Interviewer: The target is ubiquitin conjugation factor E4 A from Protostomia, possibly just one domain of it, and the binder is an antibody Fv.

Target: MDPPDEFLDPIMSSLMMDPVVLPSSRITVDRSTIARHLLSDQSDPFNRSPLTMDQVKRDVELKAKIDAWIKEKREEHAAKLSSEEVKSTAD

Starting design: VH: EVQLQESGAELMKPGASVKISCKATGYLIKYFATEWIKQRPGHSLEWIGEIGPYADEAYYNEKVKGKVTFTADASSNTAYMQLSSLTSEDSAVYYCARYHFDYDYWGQGTTLTVSS VL: DIELTQSPATLSVTPGDSVSLSCRASQSVSRYLHWYQQKSHESPRLLIKYASKRLSGIPSRFSGSGSGTDFTLSINSVETEDFGVYFCQQSKKRPLTFGGGTKLDIK

Predicted structure:
């Protein structure tokens, strides 16, 4: 299933499991992505201003939206598999 | 692919106001900051400021305080810069831009000419 | 505001020459110094970020060095496509500021 663009890390294009806000650019990325970047450069990758890890803040609201979306898709997948199993056994 | 398309050239009189647009394709502007840069003929680039994601907060260079207002419209995927009380010092090319980890994206520039 | 002073203002060269462009900051910007190229009637193009990191797709003849207040952009064996104006830009502190530029002309 394709996640909404809003849920994707703008650097890695992968679903953000722990979204954090970069205070200078105010762009949200996955915590793992910015942690790795900060090992190389102590900067905000989107405006190149200084940044350290203690300055990022969790995006709790976005995390909740992502978690709800994941739960919804897992439930849809489980329902699809149950439907396919019923059809197979009916034959 | 990412592109920023700015509005066309403007010829204005002193004292007027103008609104320059910056339409994005290839991404949704509501998730990113949009930068604005001024370049007068024969001069260097001057950072005017930026409007943040969700049009949540704007930062202005002190030199343009009271002259410039940033807005954005998510439904049209377009950022705007309004300049007021125009003078000949406002004659310049104005760029919008989005900085990215690996690459900058810049509009083509909007030429503003203010003459009496 | 952090002032960036570029020198020389104009540099006339023959293709094949190697050149160095200077950028000096009024206070330390650490490595938060970047280099742009602007050709006539075009938008600026980022070449080097964080003093020395060349962007993908930028020819290897471009290199950057320096830290703190003194920075250099080097072009080894200039090509005809390299003509234009080069700006340094700092991102250490708002407002972001640019140098005055160095114009690279054919001799």
């Amino acid at each position: 299933m394709d996640p909404p663009d809003e849920f994707l890390d703008p650097i890695m294009s992968s679903l953000m499991m722990d979204p954090v806000v970069l205070p200078s650019s105010r762009i949200t990325v996955d915590r793992s992505t910015i942690a790795r970047h900060l090992l190389s450069d102590q900067s905000d990758p989107f405006n190149r201003s200084p940044l350290t890890m203690d300055q990022v803040k969790r995006d709790v609201e976005l995390k909740a939206k992502i978690d709800a979306w994941i739960k919804e898709k897992r439930e849809e997948h489980a329902a699809k598999l149950s439907s396919e199993e019923v059809k197979s056994t009916a034959d | 692919e990412v592109q920023l398309q700015e509005s066309g050239a403007e010829l204005m009189k002193p004292g007027a106001s103008v609104k320059i647009s910056c339409k994005a394709t290839g991404y949704l502007i509501k998730y990113f900051a949009t930068e604005w840069i001024k370049q007068r003929p024969g001069h260097s680039l001057e950072w005017i400021g930026e409007i943040g994601p969700y049009a949540d907060e704007a930062y202005y260079n002190e030199k343009v305080k009271g002259k410039v207002t940033f807005t954005a419209d998510a439904s049209s995927n377009t950022a705007y810069m309004q300049l007021s009380s125009l003078t000949s010092e406002d004659s310049a090319v104005y760029y919008c831009a989005r900085y990215h980890f690996d690459y900058d994206y810049w509009g083509q520039g909007t030429t503003l000419t203010v003459s009496s | 505001d952090i002032e960036l002073t570029q020198s020389p203002a104009t540099l006339s060269v023959t293709p094949g020459d190697s050149v160095s462009l200077s950028c000096r900051a009024s206070q330390s910007v650490s490595r938060y110094l970047h280099w742009y190229q602007q050709k006539s009637h075009e938008s600026p193009r980022l070449l080097i970020k964080y003093a020395s990191k060349r962007l993908s797709g930028i020819p290897s003849r471009f290199s950057g060095s320096g830290s703190g207040t003194d920075f250099t952009l080097s072009i080894n064996s200039v090509e005809t496509e390299d003509f234009g104006v080069y700006f340094c830009q700092q991102s250490k502190k708002r407002p972001l500021t640019f140098g005055g530029g160095t114009k690279l002309d054919i001799k």

Where is the site?

Designer: Mostly on the target's loops, around P10 and I11, S24 and S25, and Q42 through L51, plus strand residues R26 and I27 and helical residues such as D5, E6 and S40. The structures and the effect of every swap are computed predictions, not measurements. Numbering is sequential along each chain, and binder residues are marked heavy or light.

Interviewer: Assume the first step introduces light Y50→R. Is binding predicted to drop?

Designer: Yes, it's predicted to drop. Light Y50 rests against target D41, S43 and R48 and hydrogen-bonds to S43. The variant has no reliable pose, so I can only infer that a ring suits this spot better than a positive charge beside R48.

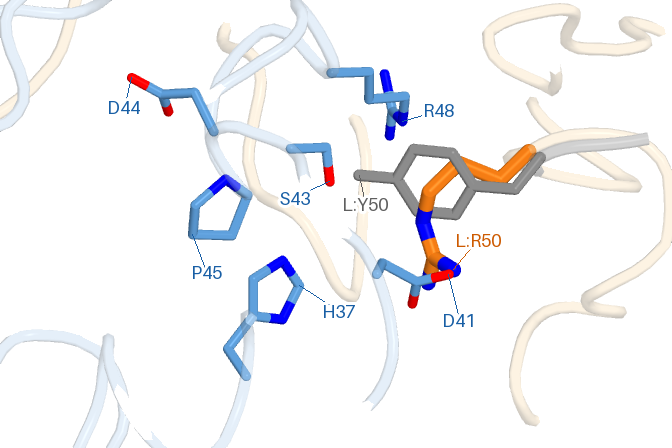
Light Y50→R overlaid on the earlier pose near target D41, S43 and R48, with the old side chain gray, the new one orange and target residues blue. In every panel, a dashed line is a polar contact in that particular model; only those that persist from model to model count as bonds in the text.

Interviewer: Could heavy P53→I + heavy E57→V weaken the interaction?

Designer: Yes, it's expected to. Heavy P53 lies against target R26 and I27, and heavy E57 forms a salt bridge with R26. Valine cannot keep that bridge, but the variant's placement is uncertain and neither swap is isolated.

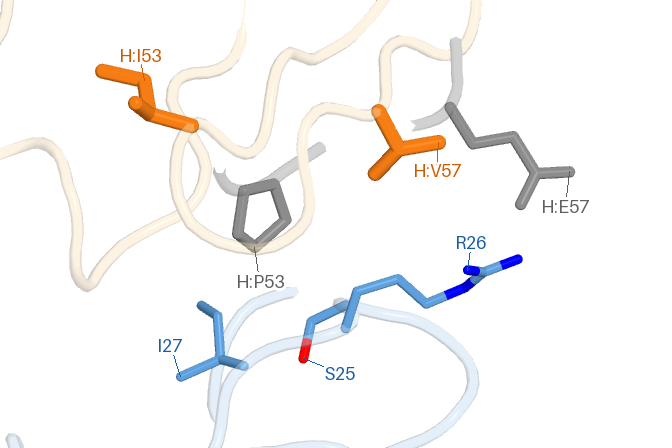
Heavy P53→I + heavy E57→V beside target S25, R26 and I27.

Interviewer: Compare light K92→Y with the current lead, still the starting design. Which is predicted to bind more tightly?

Designer: The variant, which becomes the current lead. Both side chains contact target P50, but aromatic rings stack well on proline, which may explain the gain. It comes despite light R94 now approaching the like-charged target R26.

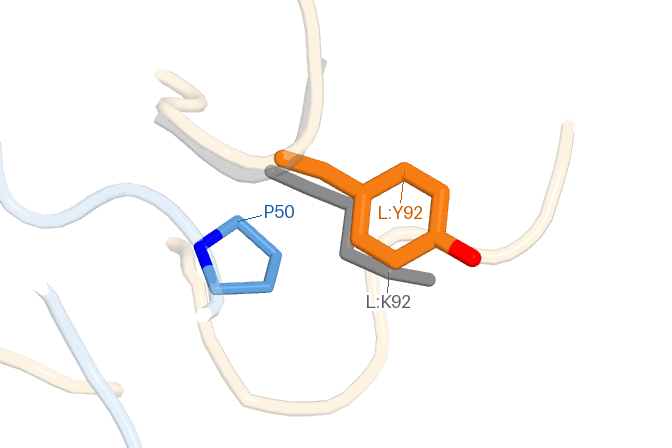
Light K92→Y beside target P50.

Interviewer: Assuming heavy F101→P + light Y50→R were built, would it beat the current lead?

Designer: Probably not; it's predicted to fall short. Heavy P101 still meets target I11 and P45 and adds F46, but lacks the amide hydrogen for the backbone bond to P45. Light R50 trades contacts with target S43 and R48 for a salt bridge to D41, which also pairs with light K49 instead of light K53. Either swap could be responsible.

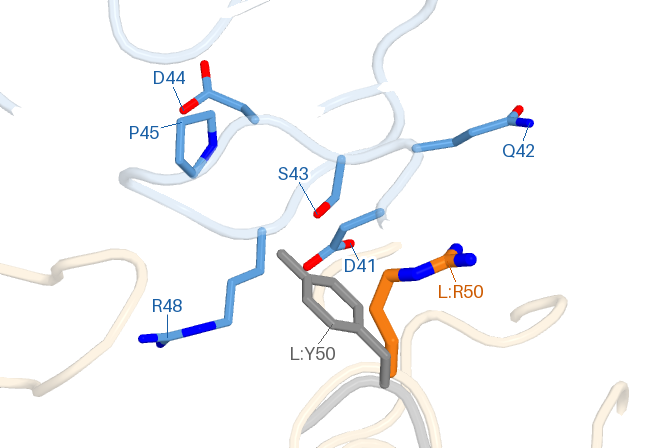
Light Y50→R near target D41, S43 and R48.

Interviewer: Assume light H34→N were introduced. Is binding predicted to drop?

Designer: No, it's predicted to stay level, and the lead is unchanged. Asparagine only grazes target R48, where histidine sat against it, but light L46 picks up contact there, perhaps compensating. Light Y50 shifts from target S43 and R48 to the Q42 backbone.

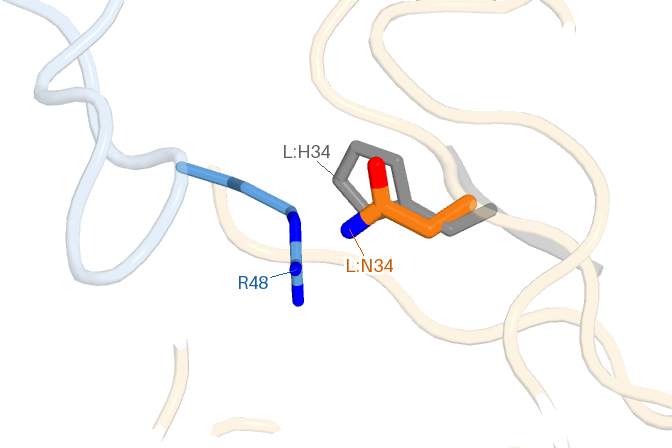
Light H34→N beside target R48.

Interviewer: Could heavy F32→N + light Y50→F weaken the interaction?

Designer: Unlikely; predicted binding stays similar, and neither swap is kept. Heavy position 32 loses most of its contact with target P10, I27 and F46, while heavy Y31 gains a hydrogen bond to target E6's backbone. Light F50 keeps the ring contacts without the bond to target S43, suggesting the hydroxyl is dispensable.

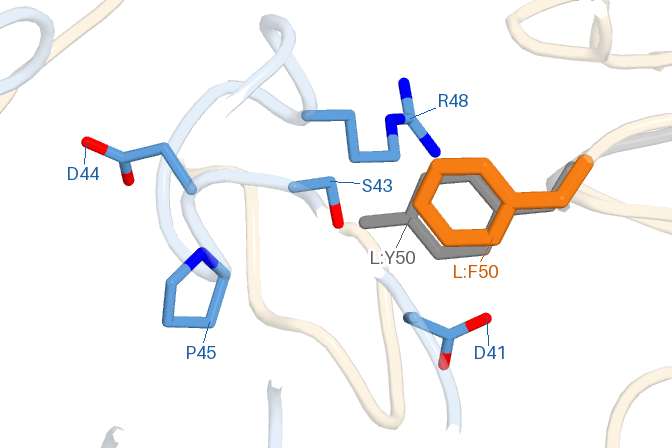
Light Y50→F near target D41, S43 and R48.

Interviewer: Between heavy G52→L and the current lead, which binds more tightly in the predictions?

Designer: The variant, by a wide margin, so it takes over. Glycine scarcely reaches target R26, whereas leucine presses against it, plausibly covering the arginine's hydrocarbon stem. Heavy Y54 also settles onto target S25 and R26, hydrogen-bonding to the S25 backbone. Together these apparently outweigh contacts lost by heavy P53, E57 and Y59.

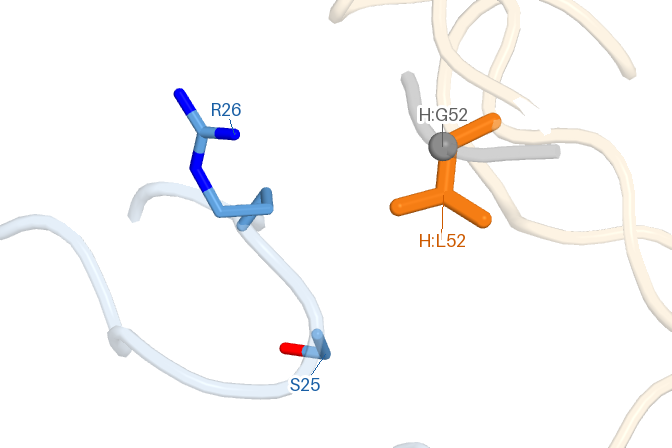
Heavy G52→L beside target S25 and R26.

Interviewer: Would heavy L52→D + heavy F101→L beat that new lead?

Designer: Probably not; it's predicted to fall far short. In the lead, heavy L52 covers target R26, and heavy F101 meets target I11 and P45. No dependable pose emerges for the variant. Aspartate may be a poor substitute for nonpolar bulk, even beside arginine, but it isn't tested alone.

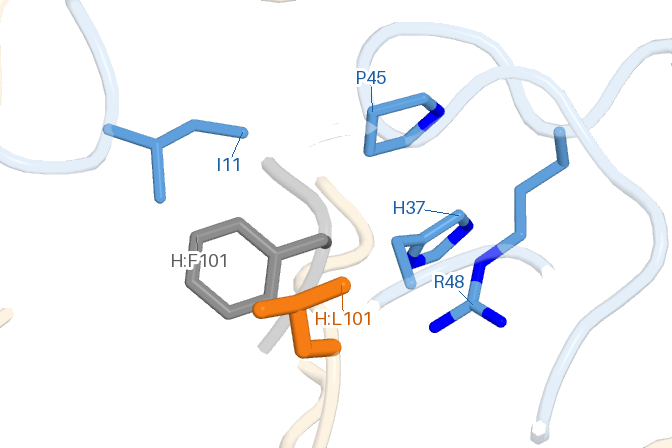
Heavy F101→L near target I11, H37, P45 and R48.

Interviewer: Suppose heavy F101→G + heavy D104→E were introduced. Is binding predicted to drop?

Designer: Yes, sharply, and the modelled pose changes. Heavy G101 loses target I11 and P45, making only a backbone hydrogen bond to F46. Heavy E104 keeps its charge but loses the salt bridge to target R48. Both bulk at the first position and acid length at the second may matter.

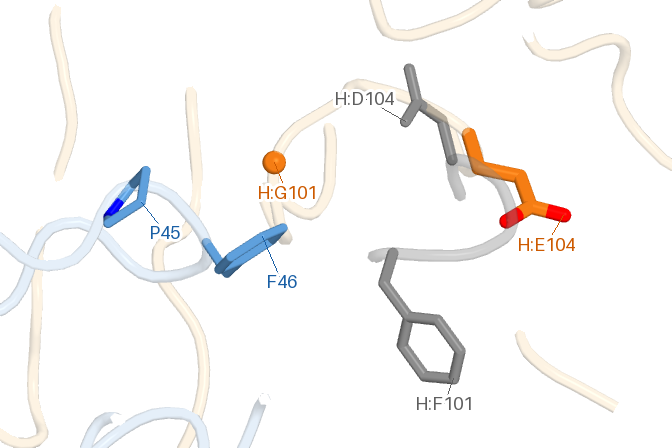
Heavy F101→G + heavy D104→E near target P45 and F46, with the old binder overlaid on the new pose.

Interviewer: Could heavy F32→M + light H34→R weaken the interaction?

Designer: Yes, the predicted loss is large. In an altered pose, heavy position 32 leaves target P10 and F46 for I11, and light position 34 leaves target R48 for the S40 backbone. The new arginine may crowd and repel R48, though the methionine could contribute.

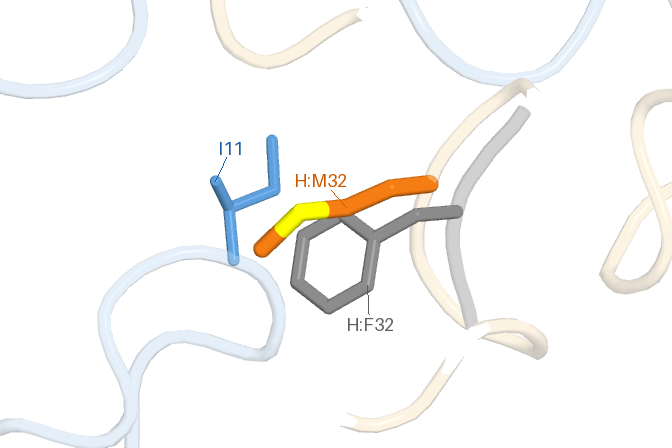
Heavy F32→M beside target I11, with the old binder overlaid on the new pose.

Interviewer: Compare heavy F32→W + heavy A55→S with the current lead. Which is expected to bind more tightly?

Designer: The lead. Tryptophan keeps the contacts with target P10 and F46, while serine loses alanine's faint touch on R26. Heavy P53 gains contact with target R26, but heavy Y54 lets go of both S25 and R26, which may be the cost.

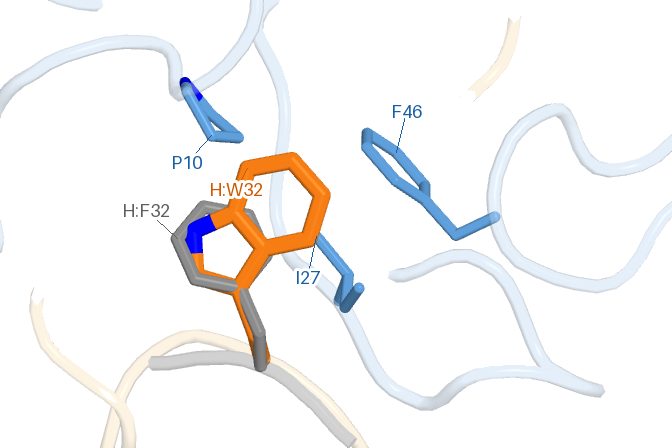
Heavy F32→W near target P10, I27 and F46.

Interviewer: If heavy D104→R + light S91→N were built, would it beat the current lead?

Designer: Probably not; its computed binding is far weaker. Both original residues hold target R48, heavy D104 by a salt bridge and light S91 by a hydrogen bond to its backbone. Charge reversal is a natural suspect, but there is no trustworthy pose to confirm it.

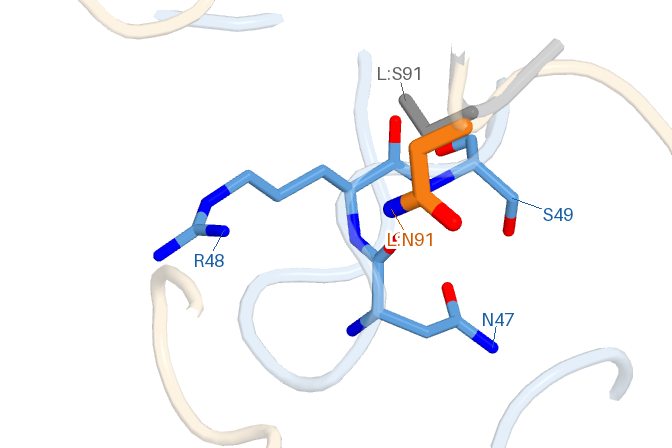
Light S91→N overlaid on the earlier pose near target N47, R48 and S49.

Interviewer: Assume heavy L28→K were introduced. Is binding predicted to drop?

Designer: No, it's predicted to hold steady, and the swap isn't kept. Leucine only brushes target D5, while lysine forms a salt bridge with it. Competition from water may cancel the benefit of that pairing.

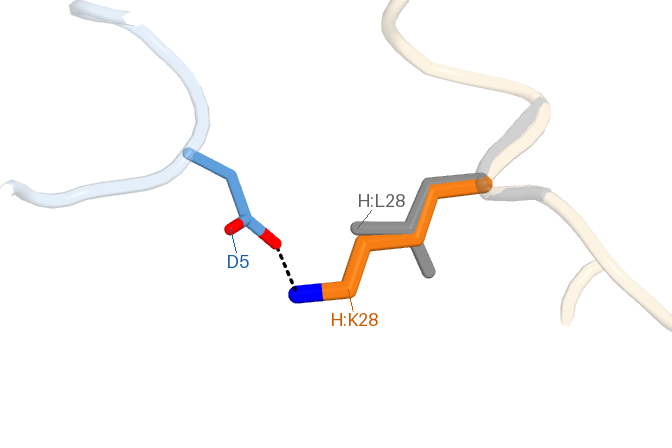
Heavy L28→K beside target D5.

Interviewer: Could heavy E57→D + heavy F101→L weaken the interaction?

Designer: Unlikely; it's predicted to strengthen it, and both swaps join the lead. The shorter heavy D57 keeps the salt bridge and now nestles against target R26, which gains a hydrogen bond from heavy Y59. Heavy L101 gives up packing against target P45 but retains the backbone bond there and the I11 contact, and its backbone now bonds to R48. Heavy Y99 reaches R48 too, though heavy D102 nears the like-charged target D41. Neither swap earns the credit alone, but leucine's presence here casts suspicion on its earlier partner, heavy L52→D.

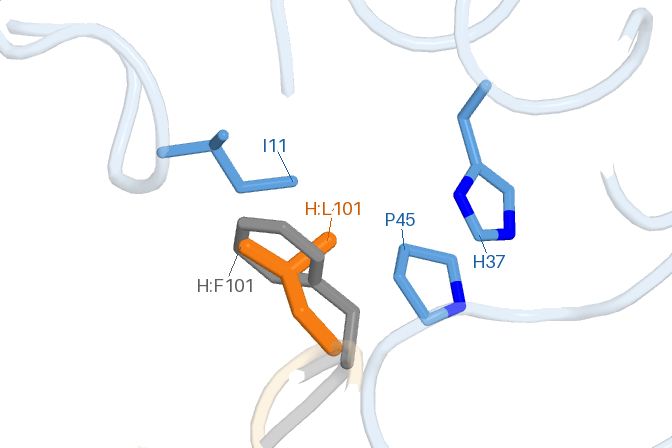
Heavy F101→L near target I11, H37 and P45.

Interviewer: Which has the tighter predicted binding, heavy L52→I or the current lead?

Designer: The lead. Isoleucine still contacts target R26, but farther away heavy Y99 and L101 lose their hold on target R48, and heavy H100 leaves target F46. Branching nearer the backbone may shift the fit; the local contact doesn't explain it.

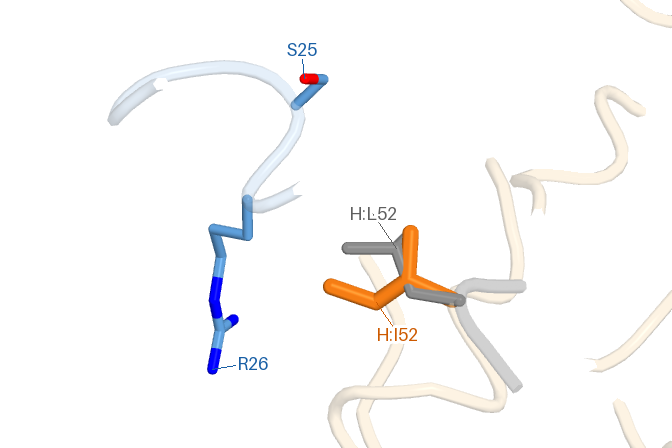
Heavy L52→I beside target S25 and R26.

Interviewer: Assuming heavy Y54→K + heavy Y103→D were built, would it beat the current lead?

Designer: Probably not; it's predicted to trail badly. Heavy K54 loses tyrosine's contacts with target S25, R26 and I27. Heavy position 103 loses its backbone bond to target R48, and heavy Y99 and L101 disengage from R48 too. Disturbing both patches at once may explain the size of the loss.

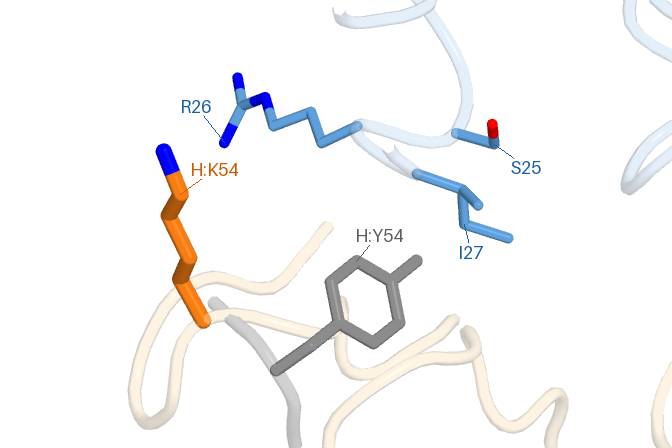
Heavy Y54→K near target S25, R26 and I27.

Interviewer: Suppose heavy Y99→F were introduced. Is binding predicted to drop?

Designer: No, it's predicted to stay about even, so the lead stands. Phenylalanine remains against target N47 but no longer meets R48, suggesting that this contact and the hydroxyl add little.

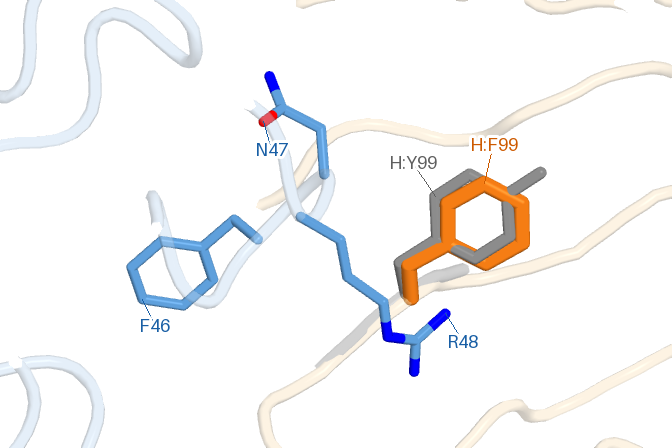
Heavy Y99→F near target F46, N47 and R48.

Interviewer: Which design comes out best overall?

Designer: The one carrying light K92→Y + heavy G52→L + heavy E57→D + heavy F101→L. Its interface is confidently modelled, and it's predicted to bind far better than the start.

Final design: VH: EVQLQESGAELMKPGASVKISCKATGYLIKYFATEWIKQRPGHSLEWIGEILPYADDAYYNEKVKGKVTFTADASSNTAYMQLSSLTSEDSAVYYCARYHLDYDYWGQGTTLTVSS VL: DIELTQSPATLSVTPGDSVSLSCRASQSVSRYLHWYQQKSHESPRLLIKYASKRLSGIPSRFSGSGSGTDFTLSINSVETEDFGVYFCQQSYKRPLTFGGGTKLDIK

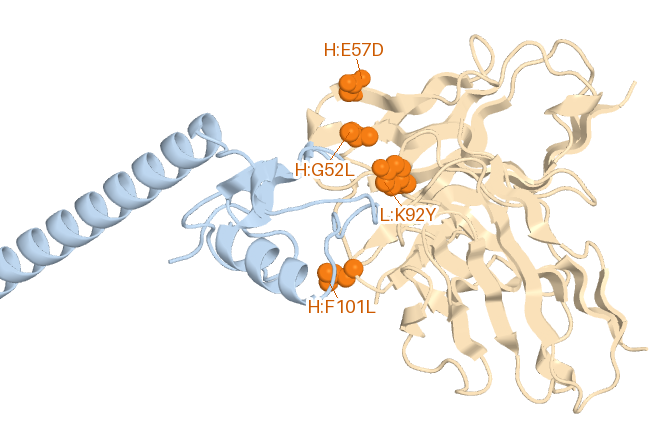
The whole final complex, with the target pale blue, the binder pale orange and side chains that differ from the start as orange spheres.

Interviewer: So what does this target want from a binder?

Designer: The predictions favor surrounding two target arginines, R26 and R48, each with an acid and close packing. At R26, that means leucine at heavy 52, the clearest single gain, supported by tyrosine at heavy 54 and aspartate at heavy 57. At R48, it means heavy D104, light S91 and backbone bonds from heavy 101 and 103. They also favor a nonpolar side chain at heavy 101 against target I11, an aromatic ring at light 50, and tyrosine at light 92 against target P50. Heavy 28 and the hydroxyl of heavy Y99 look more negotiable.

They disfavor arginine at light 50 and isoleucine at heavy 52. With less certainty, because the swaps come in pairs, they also disfavor arginine at light 34 or heavy 104, a longer acid at heavy 104, charges at heavy 52, 54 or 103, and glycine or proline at heavy 101. Fit around the two arginines appears to count for more than simply adding a salt bridge.